Engineer: What are we trying to bind, and with what?

Analyst: The target is an Lrp/AsnC family transcriptional regulator from the TACK group; the sequence may be only one of its domains.

Target: MDEVDKKLLELLKHDARLSFVELGSRVGLSEAAVRRRVKRLQETGIIKRFTIDIEVGQAASALTLIAVAPSVPTSDVSAKIKDLPAVHRVYEITGQYDIAALITGTNIAEVNASIDMIRRSEGVATTNTIIILREIT

The binder is an antibody Fv, with a heavy chain (HC) and a light chain (LC), each numbered sequentially from its first residue.

Starting design: VH: QVQLVQSGAEVKKPGASVKVSCKASGYTFTAYNIHWVRQAPGQGLEWMGWIKPLIGETNYAQKFQGRVTMTRDTSISTAYMELSRLRSDDTAVYYCARIPFWYLRDSGESNEYWGQGTLVTVSS VL: DIQMTQSPSSLSASVGDRVTITCRASQSVSKFFNWYQQKPGKAPKLLIYAASNLQSGVPSRFSGSGSGTDFTLTISSLQPEDFATYYCQQHRSRPLTFGQGTKVEIK

Structure prediction before any mutation:
């Protein structure tokens, strides 16, 4: 990955709707050269996906901290939690807890259902759930 | 009481597609993943993939990647599995199931439920 | 993919016999492991979850043991209704995989 690729990534991180022509003008390349570089960055997994952020009314979120029981590896627990319906992100962390899970649902009932499922799951020793009142972006 | 009720048996020709439905009742449809498992006559069980009904995210076994599409309609609590470019070796009973990746430690129940199965026969 | 190898593939036993079925995973599945019973024309029925936990409504003559790669299903005293095919299954990682099955027949 060279300096041109790094510049393309920075531009796309700020505005992923920039055309290949506009990207090319900013890095000094043709549209075709940019297209090939972006395709390669996607194929190698450096660009994981293009997506959007949206605001949906009545959305609810929680951050659940999870202490893992010694009977199961932390990585197995974190992988299983990531597959739960309302889990958006999972972090393996240090300190009192081993895992942090970001849970997002369309309403608080969905969030609570996921929190309860995590708390009662095999390999989960304790949980501490923090309801997210507002995200500052 | 949790139920998964599947659509009826189908007979298809090679090259066609089949779409099997799985209607869920007795629970919050978006709270659990739906899995699809098939069984050819006289053979064992083969996992095909799953769908997260809440967001529509899917995961397919590599064998079926490119031929299988799993969808759902949350308004009627129904999951669907579509298999395209059918071959004679796709003849099987197709099951939907609510298979938890994670079993609850403080319950005597697994929260696992299976549909009754749908026979799909592929013959020329 | 994690391969699940059951042994034996079939067995014949008499009512009252102790029956043992084994399953080996090609790599550790920890306790993310189930046993199923399937009768002809029916969906699989979960017997044992988390390697050793008896599913509600399953008779106490069924038991499971093991962790990691080697697992055992035991029927302490075989009954006429236990004629079925038994499958092991791992759910530690995708794809979920089943053993090839063990058919239990009455002598």
């Amino acid at each position: 990955m060279d300096e041109v690729d790094k510049k393309l990534l920075e531009l796309l991180k700020h505005d992923a709707r920039l055309s290949f022509v506009e990207l090319g003008s900013r890095v000094g390349l043709s549209e075709a050269a940019v297209r090939r570089r972006v395709k390669r960055l996607q194929e190698t997994g450096i660009i994981k996906r293009f997506t959007i952020d949206i605001e949906v009314g009545q959305a609810a979120s929680a951050l659940t901290l999870i202490a893992v029981a010694p009977s199961v590896p932390t990585s197995d627990v974190s992988a299983k939690i990531k597959d739960l319906p309302a889990v958006h992100r999972v972090y393996e962390i240090t300190g009192q807890y081993d895992i942090a899970a970001l849970i997002t649902g369309t309403n608080i009932a969905e969030v609570n259902a996921s929190i309860d499922m995590i708390r009662r799951s095999e390999g989960v020793a304790t949980t501490n759930t923090i309801i997210i009142l507002r995200e500052i972006t | 009481q949790v139920q998964l009720v599947q659509s009826g048996a189908e007979v298809k020709k090679p090259g066609a597609s089949v779409k099997v439905s799985c209607k869920a009742s007795g629970y919050t449809f978006t709270a659990y993943n739906i899995h699809w498992v098939r069984q050819a006559p006289g053979q064992g069980l083969e996992w095909m993939g799953w769908i997260k009904p809440l967001i529509g995210e899917t995961n397919y076994a590599q064998k079926f990647q490119g031929r299988v599409t799993m969808t759902r309609d949350t308004s009627i609590s129904t999951a669907y599995m579509e298999l395209s470019r059918l071959r004679s070796d796709d003849t099987a009973v197709y099951y939907c199931a609510r298979i938890p990746f994670w079993y609850l430690r403080d319950s005597g129940e697994s929260n696992e439920y299976w549909g009754q199965g749908t026979l799909v026969t592929v013959s020329s | 993919d994690i391969q699940m190898t059951q042994s034996p593939s079939s067995l014949s036993a008499s009512v009252g016999d102790r029956v043992t079925i084994t399953c080996r995973a090609s790599q550790s599945v920890s306790k993310f492991f189930n046993w199923y019973q399937q009768k002809p024309g029916k969906a699989p029925k979960l017997l044992i979850y988390a390697a050793s936990n008896l599913q509600s409504g399953v008779p106490s003559r069924f038991s499971g043991s093991g962790s990691g790669t080697d697992f055992t299903l035991t029927i302490s005293s075989l009954q006429p209704e236990d004629f079925a095919t038994y499958y092991c299954q791992q759910h530690r990682s995708r794809p979920l995989t089943f053993g090839q099955g063990t058919k239990v027949e009455i002598k």

The interfaces come from a model and the binding effects from scoring them, so structures and outcomes alike are computed, not measured. Whether any design really binds is unknown.

Engineer: How does the starting design sit?

Analyst: In the model, the heavy chain covers most of the site. HC Asn33 and Lys52 hydrogen-bond to the target's backbone at Asp83 and Lys82, and HC Leu54 rests on target Ala86. The third heavy loop, from Phe101 to Asp106, lies along target Lys80 and the stretch from Arg119 to Val124. On the light chain, Arg92 and Arg94 form salt bridges with target Asp76 and Asp83.

Engineer: Take tyrosine in place of HC Leu54, in the second heavy loop. How does binding shift, if at all?

Analyst: It is predicted to shift downward, so the baseline stays. Leucine packs against target Ala86, while the model can't place the tyrosine with confidence. Tyrosine is bulkier and carries a polar hydroxyl, which may suit this small nonpolar contact poorly.

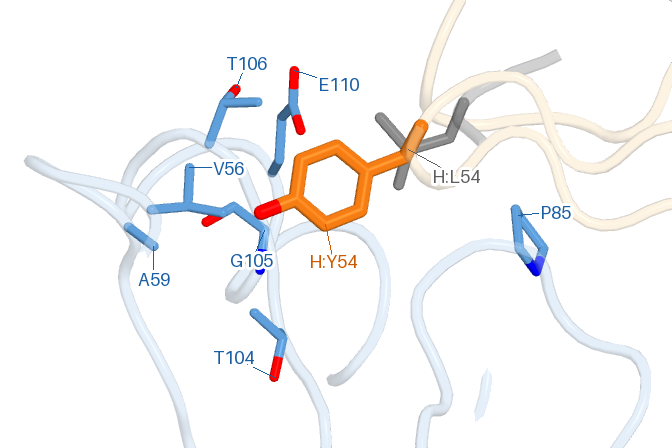
Tyrosine (orange) in place of HC Leu54 (gray), with target residues including Pro85 and Glu110 in blue. Only one of the repeated predictions is pictured each time, with dashes for its possible hydrogen bonds; some don't hold up in repeat predictions, and the text doesn't count them.

Engineer: Is the variant with valine in place of LC Arg92, in the third light loop, worse at binding than the baseline?

Analyst: Yes, it is predicted to be worse, and it is set aside. Arg92 packs on target Asp76 and forms a salt bridge with it. Valine has no charge to offer that acid, and its modelled position is unreliable. Losing the charge pair is the likely reason.

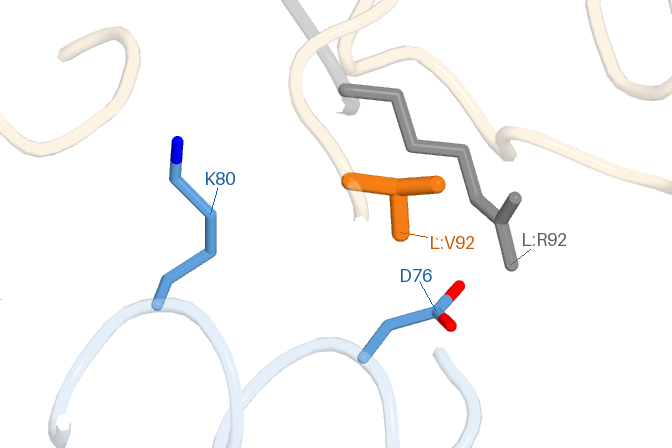
Valine in place of LC Arg92, with target Asp76 and Lys80.

Engineer: If tyrosine replaced LC Arg94, in the same loop, would the binder lose its grip?

Analyst: No, its predicted grip stays about the same, and the baseline is kept. The salt bridge to target Asp83 gives way to a hydrogen bond and packing on that same residue. Two contacts elsewhere in the third heavy loop disappear. A full charge seems unnecessary here, perhaps because a polar group can still engage the aspartate.

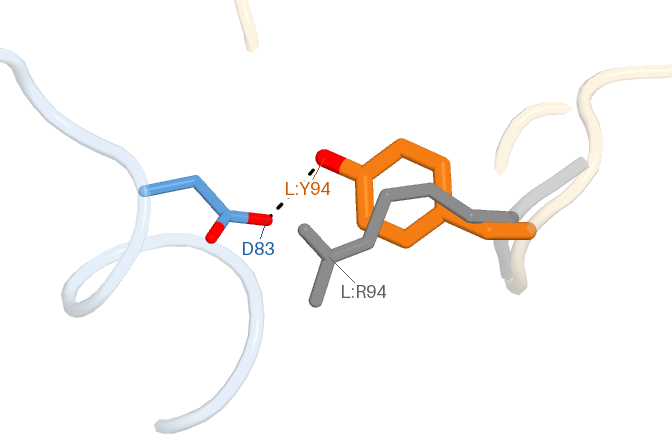
Tyrosine in place of LC Arg94, with target Asp83.

Engineer: If the binder carried arginine in place of HC Leu54, would its binding get stronger?

Analyst: No, it is predicted to weaken instead, and the baseline holds. Leucine's packing on target Ala86 is replaced by a side chain with no dependable position. A long, charged group probably gains little from a small nonpolar neighbor.

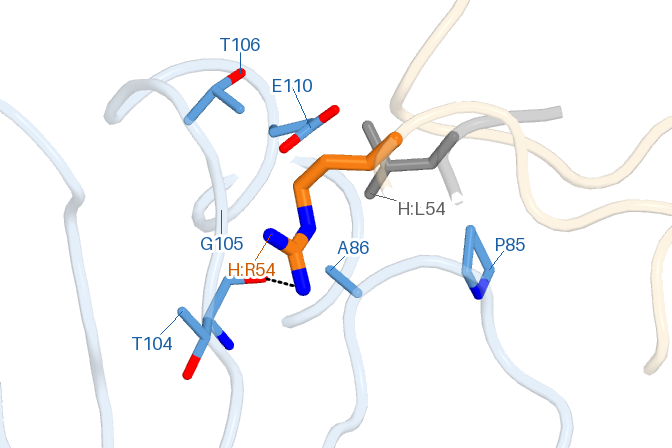
Arginine in place of HC Leu54, with target residues including Pro85, Ala86 and Glu110.

Engineer: Does leucine in place of HC Tyr32, in the first heavy loop, tend to improve or spoil binding?

Analyst: It seems to do neither: predicted binding is about the same, and the baseline is unchanged. The tyrosine packs on target Met117; the smaller leucine makes only slight contact with Met117 and Pro85. That packing apparently contributes little.

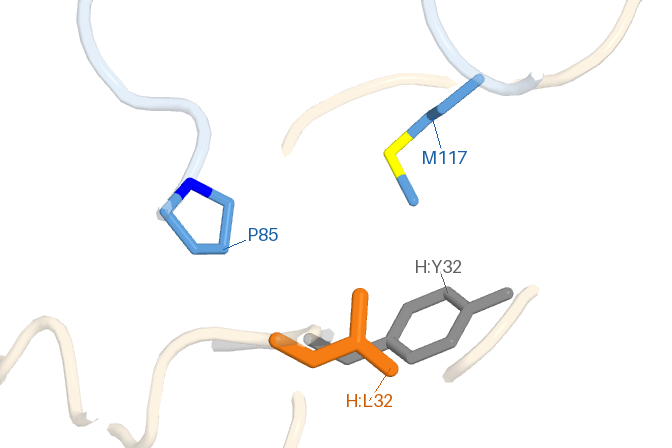
Leucine in place of HC Tyr32, with target Pro85 and Met117.

Engineer: Does the variant with glutamine in place of LC Arg92 lose affinity?

Analyst: Yes, a loss of affinity is predicted, so it isn't carried forward. The salt bridge and packing on target Asp76 go, and the glutamine has no settled position. Glutamine is polar but neutral, which suggests that polarity alone can't stand in for the positive charge.

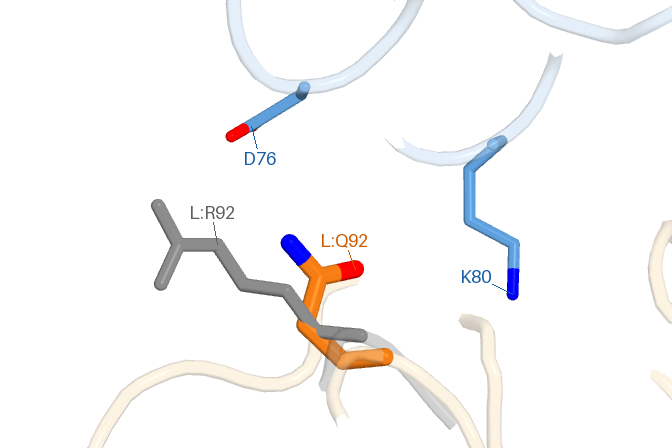
Glutamine in place of LC Arg92, with target Asp76 and Lys80.

Engineer: And methionine in place of LC Arg92: how does binding shift, if at all?

Analyst: Downward, by prediction, and the baseline remains. Methionine is long and flexible but uncharged, and it too lacks a trustworthy placement. Again the salt bridge to target Asp76 is gone, which fits the idea that charge matters here.

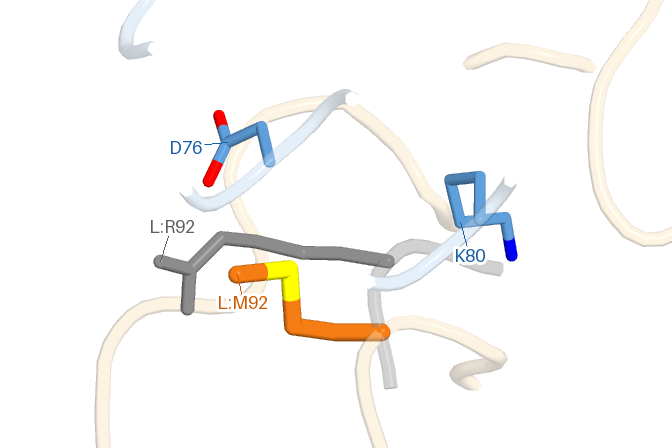
Methionine in place of LC Arg92, with target Asp76 and Lys80.

Engineer: Is the variant with asparagine in place of LC Arg94 worse than the baseline?

Analyst: No, it is predicted to be better, and it becomes the baseline. Asparagine swaps the salt bridge to target Asp83 for a hydrogen bond. Nearby, HC Trp50 now packs on Asp83, HC Lys52 on Leu84, and HC Phe101 on Met117 instead of Asp83. A short polar side chain may let the heavy chain settle closer, though the contacts don't prove it.

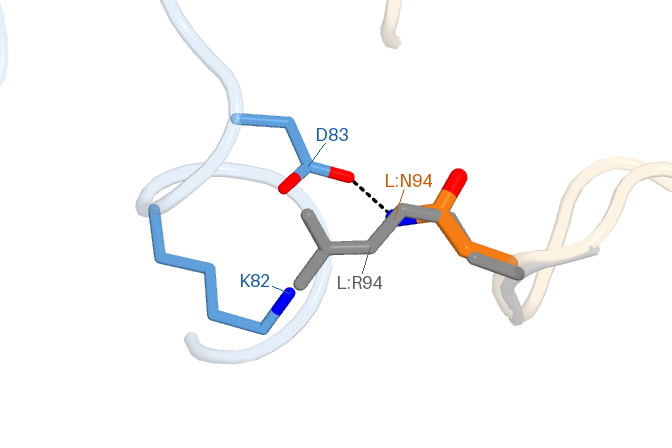
Asparagine in place of LC Arg94, with the old binder laid onto the new pose and target Lys82 and Asp83 shown.

Engineer: If phenylalanine replaced HC Leu54, would the binder lose its grip?

Analyst: Yes, its grip is predicted to loosen by a large margin, and the baseline stays. In this baseline, Leu54 packs on target Pro85 and Ala86, and the phenylalanine can't be placed reliably. It is nonpolar too, so its larger aromatic ring is the likelier problem.

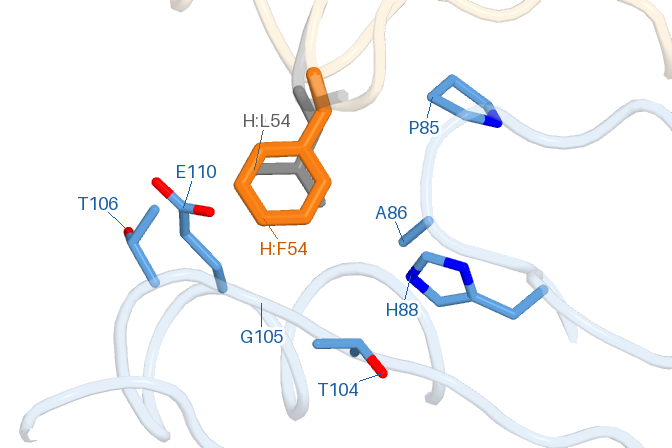
Phenylalanine in place of HC Leu54, with target residues including Pro85, Ala86 and His88.

Engineer: If the binder carried threonine in place of HC Arg105, in the third heavy loop, would its binding get stronger?

Analyst: No, it is predicted to weaken, and the substitution is dropped. Arg105's side chain hydrogen-bonds to the target's backbone at Arg119, Ser121 and Val124, and its own backbone pairs with that of Arg120. Threonine keeps no lasting contact, and the backbone pairing between HC Tyr103 and target Glu122 is lost too. Threonine is probably too short to replace the arginine.

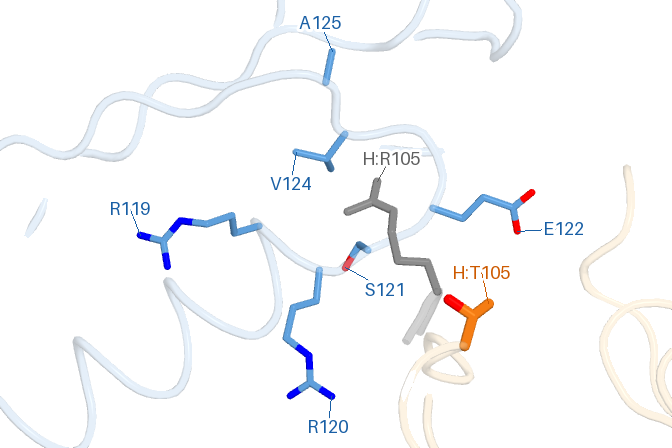
Threonine in place of HC Arg105, with target residues from Arg119 to Ala125.

Engineer: Does isoleucine in place of HC Thr30, in the first heavy loop, tend to improve or spoil binding?

Analyst: It tends to spoil it, according to the prediction, and the baseline holds. Threonine hydrogen-bonds to target Glu110; isoleucine merely packs against it. A nonpolar side chain can't satisfy that charged group, which may explain the loss.

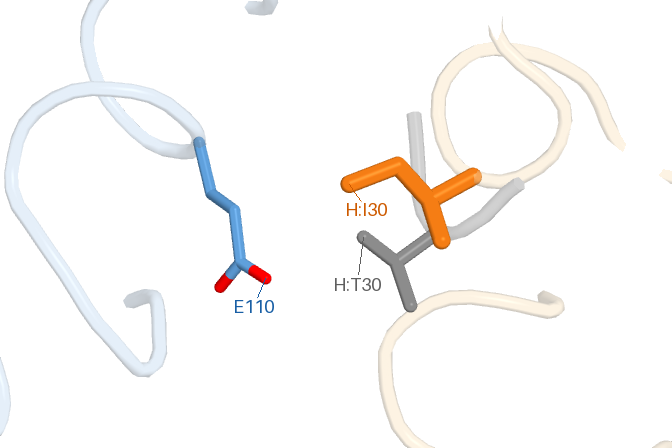
Isoleucine in place of HC Thr30, with target Glu110.

Engineer: Does the variant with tyrosine in place of HC Asn33, also in the first heavy loop, lose affinity?

Analyst: Yes, a large loss of affinity is predicted, and the baseline is retained. Asn33 hydrogen-bonds to the backbone of target Asp83 and packs on Pro85. The tyrosine has no confident position and shows neither contact. Its bulk is the probable obstacle.

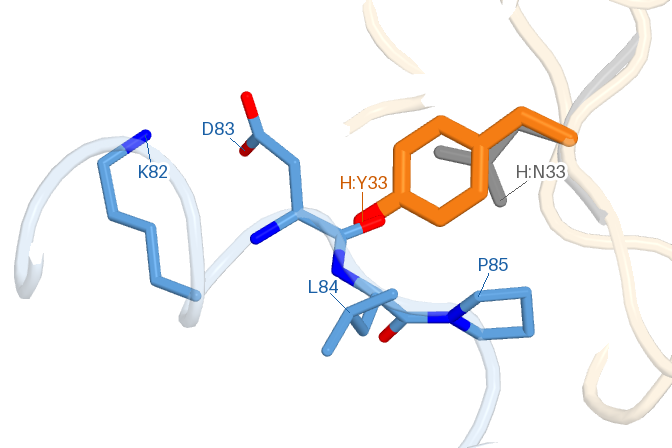
Tyrosine in place of HC Asn33, laid onto the earlier design's pose, with target residues from Lys82 to Pro85.

Engineer: With leucine in place of HC Glu57, in the second heavy loop, how does binding shift, if at all?

Analyst: It is predicted to shift upward, and this variant becomes the baseline. Glu57 has no steady contact, whereas the leucine packs on target His88. The whole pose moves: HC Ile55 now reaches Ala86 and His88, while HC Trp50 and Lys52 give up their packing on Asp83 and Leu84. Trading an idle charge for a nonpolar surface plausibly helps, but the shift may contribute as well.

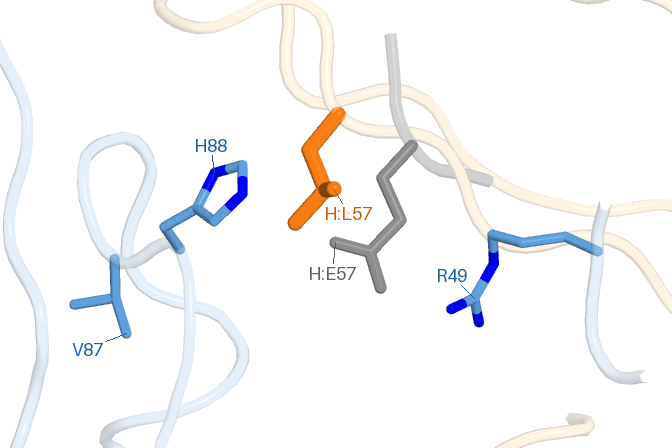
Leucine in place of HC Glu57, with target Arg49, Val87 and His88.

Engineer: Is the variant with tryptophan in place of HC Phe101, in the third heavy loop, worse than the baseline?

Analyst: Yes, it is predicted to be worse, so the baseline stays. Tryptophan still packs on target Leu84, Pro85 and Met117 but not Asp83, and HC Leu57 loses His88. Some hydrogen bonds appear elsewhere. The larger ring system may disturb the surrounding fit, but the contacts give no clear answer.

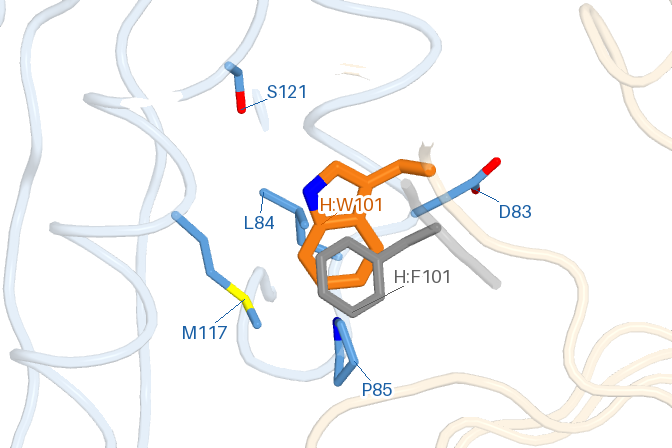
Tryptophan in place of HC Phe101, with target residues including Leu84, Pro85 and Met117.

Engineer: If tyrosine replaced HC Phe101, would the binder lose its grip?

Analyst: No, its grip is predicted to tighten, and this becomes the baseline. Tyrosine keeps the packing on target Leu84 and Met117, gives up Asp83 and Pro85, and adds Lys80 and Ser121, with a hydrogen bond to Ser121. HC Tyr103 and Arg105 also gain backbone contacts. An aromatic ring with a polar group seems to suit this mixed surface.

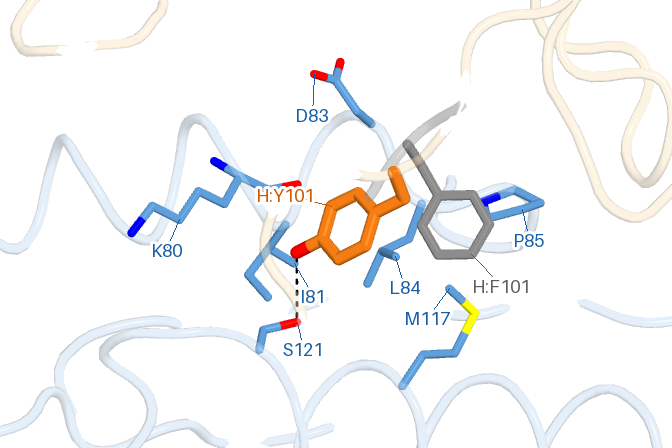
Tyrosine in place of HC Phe101, with target residues including Lys80, Met117 and Ser121.

Engineer: If the binder carried glutamine in place of HC Leu54, would its binding get stronger?

Analyst: No, it is predicted to weaken greatly, and the baseline stands. Leucine packs on target Pro85, Ala86 and Glu110. Glutamine keeps Ala86 and gains a hydrogen bond to Glu110, but loses the packing on Pro85. The new bond evidently doesn't compensate for giving up a nonpolar side chain.

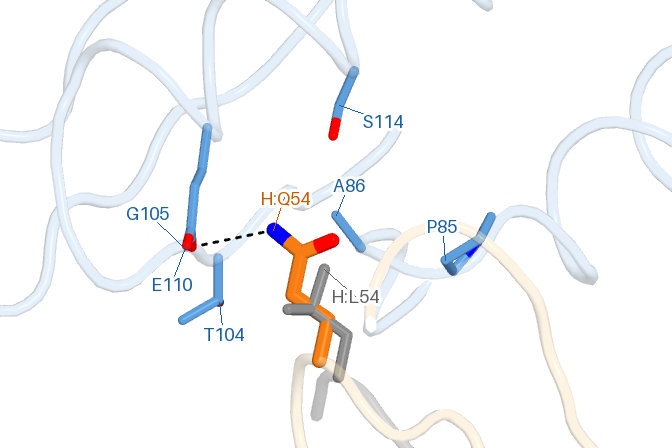
Glutamine in place of HC Leu54, with target residues including Pro85, Ala86 and Glu110.

Engineer: Which design is the overall best?

Analyst: The one combining LC Asn94, HC Leu57 and HC Tyr101. It is predicted to bind far better than the starting design, though confidence in its modelled interface is only moderate.

Final design: VH: QVQLVQSGAEVKKPGASVKVSCKASGYTFTAYNIHWVRQAPGQGLEWMGWIKPLIGLTNYAQKFQGRVTMTRDTSISTAYMELSRLRSDDTAVYYCARIPYWYLRDSGESNEYWGQGTLVTVSS VL: DIQMTQSPSSLSASVGDRVTITCRASQSVSKFFNWYQQKPGKAPKLLIYAASNLQSGVPSRFSGSGSGTDFTLTISSLQPEDFATYYCQQHRSNPLTFGQGTKVEIK

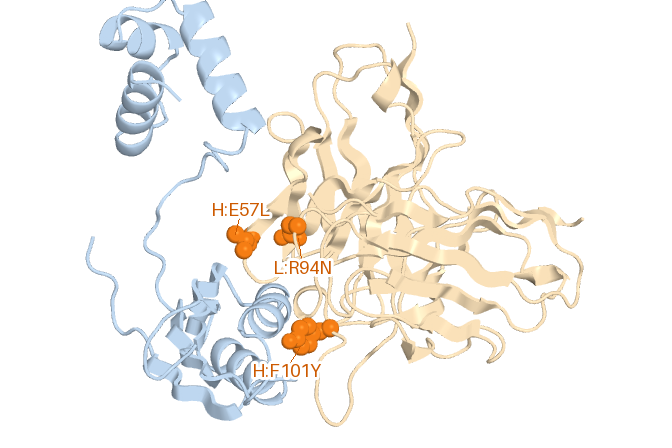
The whole final complex, with the target pale blue, the binder pale orange, and the side chains that differ from the start shown as orange spheres.

Engineer: What does this target want from a binder?

Analyst: The predictions favor a compact, nonpolar side chain at HC 54, against target Pro85 and Ala86; aromatic, charged and polar replacements all fare worse. Beside it, leucine at HC 57 is favored over an idle glutamate because it can reach His88, though the accompanying pose shift clouds the credit.

At HC 101, tyrosine is preferred to phenylalanine and tryptophan, so an aromatic ring with a hydroxyl looks best near Lys80 and Ser121. HC Arg105 should stay, since its long side chain holds the target's backbone around Arg119 to Val124. HC Asn33 should stay small and polar to reach the backbone of Asp83.

On the light chain, position 92 calls for a positive charge facing Asp76; three uncharged replacements all lose out. Position 94 is more forgiving: asparagine is favored, and tyrosine matches arginine. HC 32 also tolerates change, at least to leucine. Threonine is preferred to isoleucine at HC 30, but its bond to Glu110 is absent from the final model, so that lesson is weaker.

What to avoid, then, is bulk at HC 33 and 54, lost charge at LC 92, and a short replacement for HC Arg105.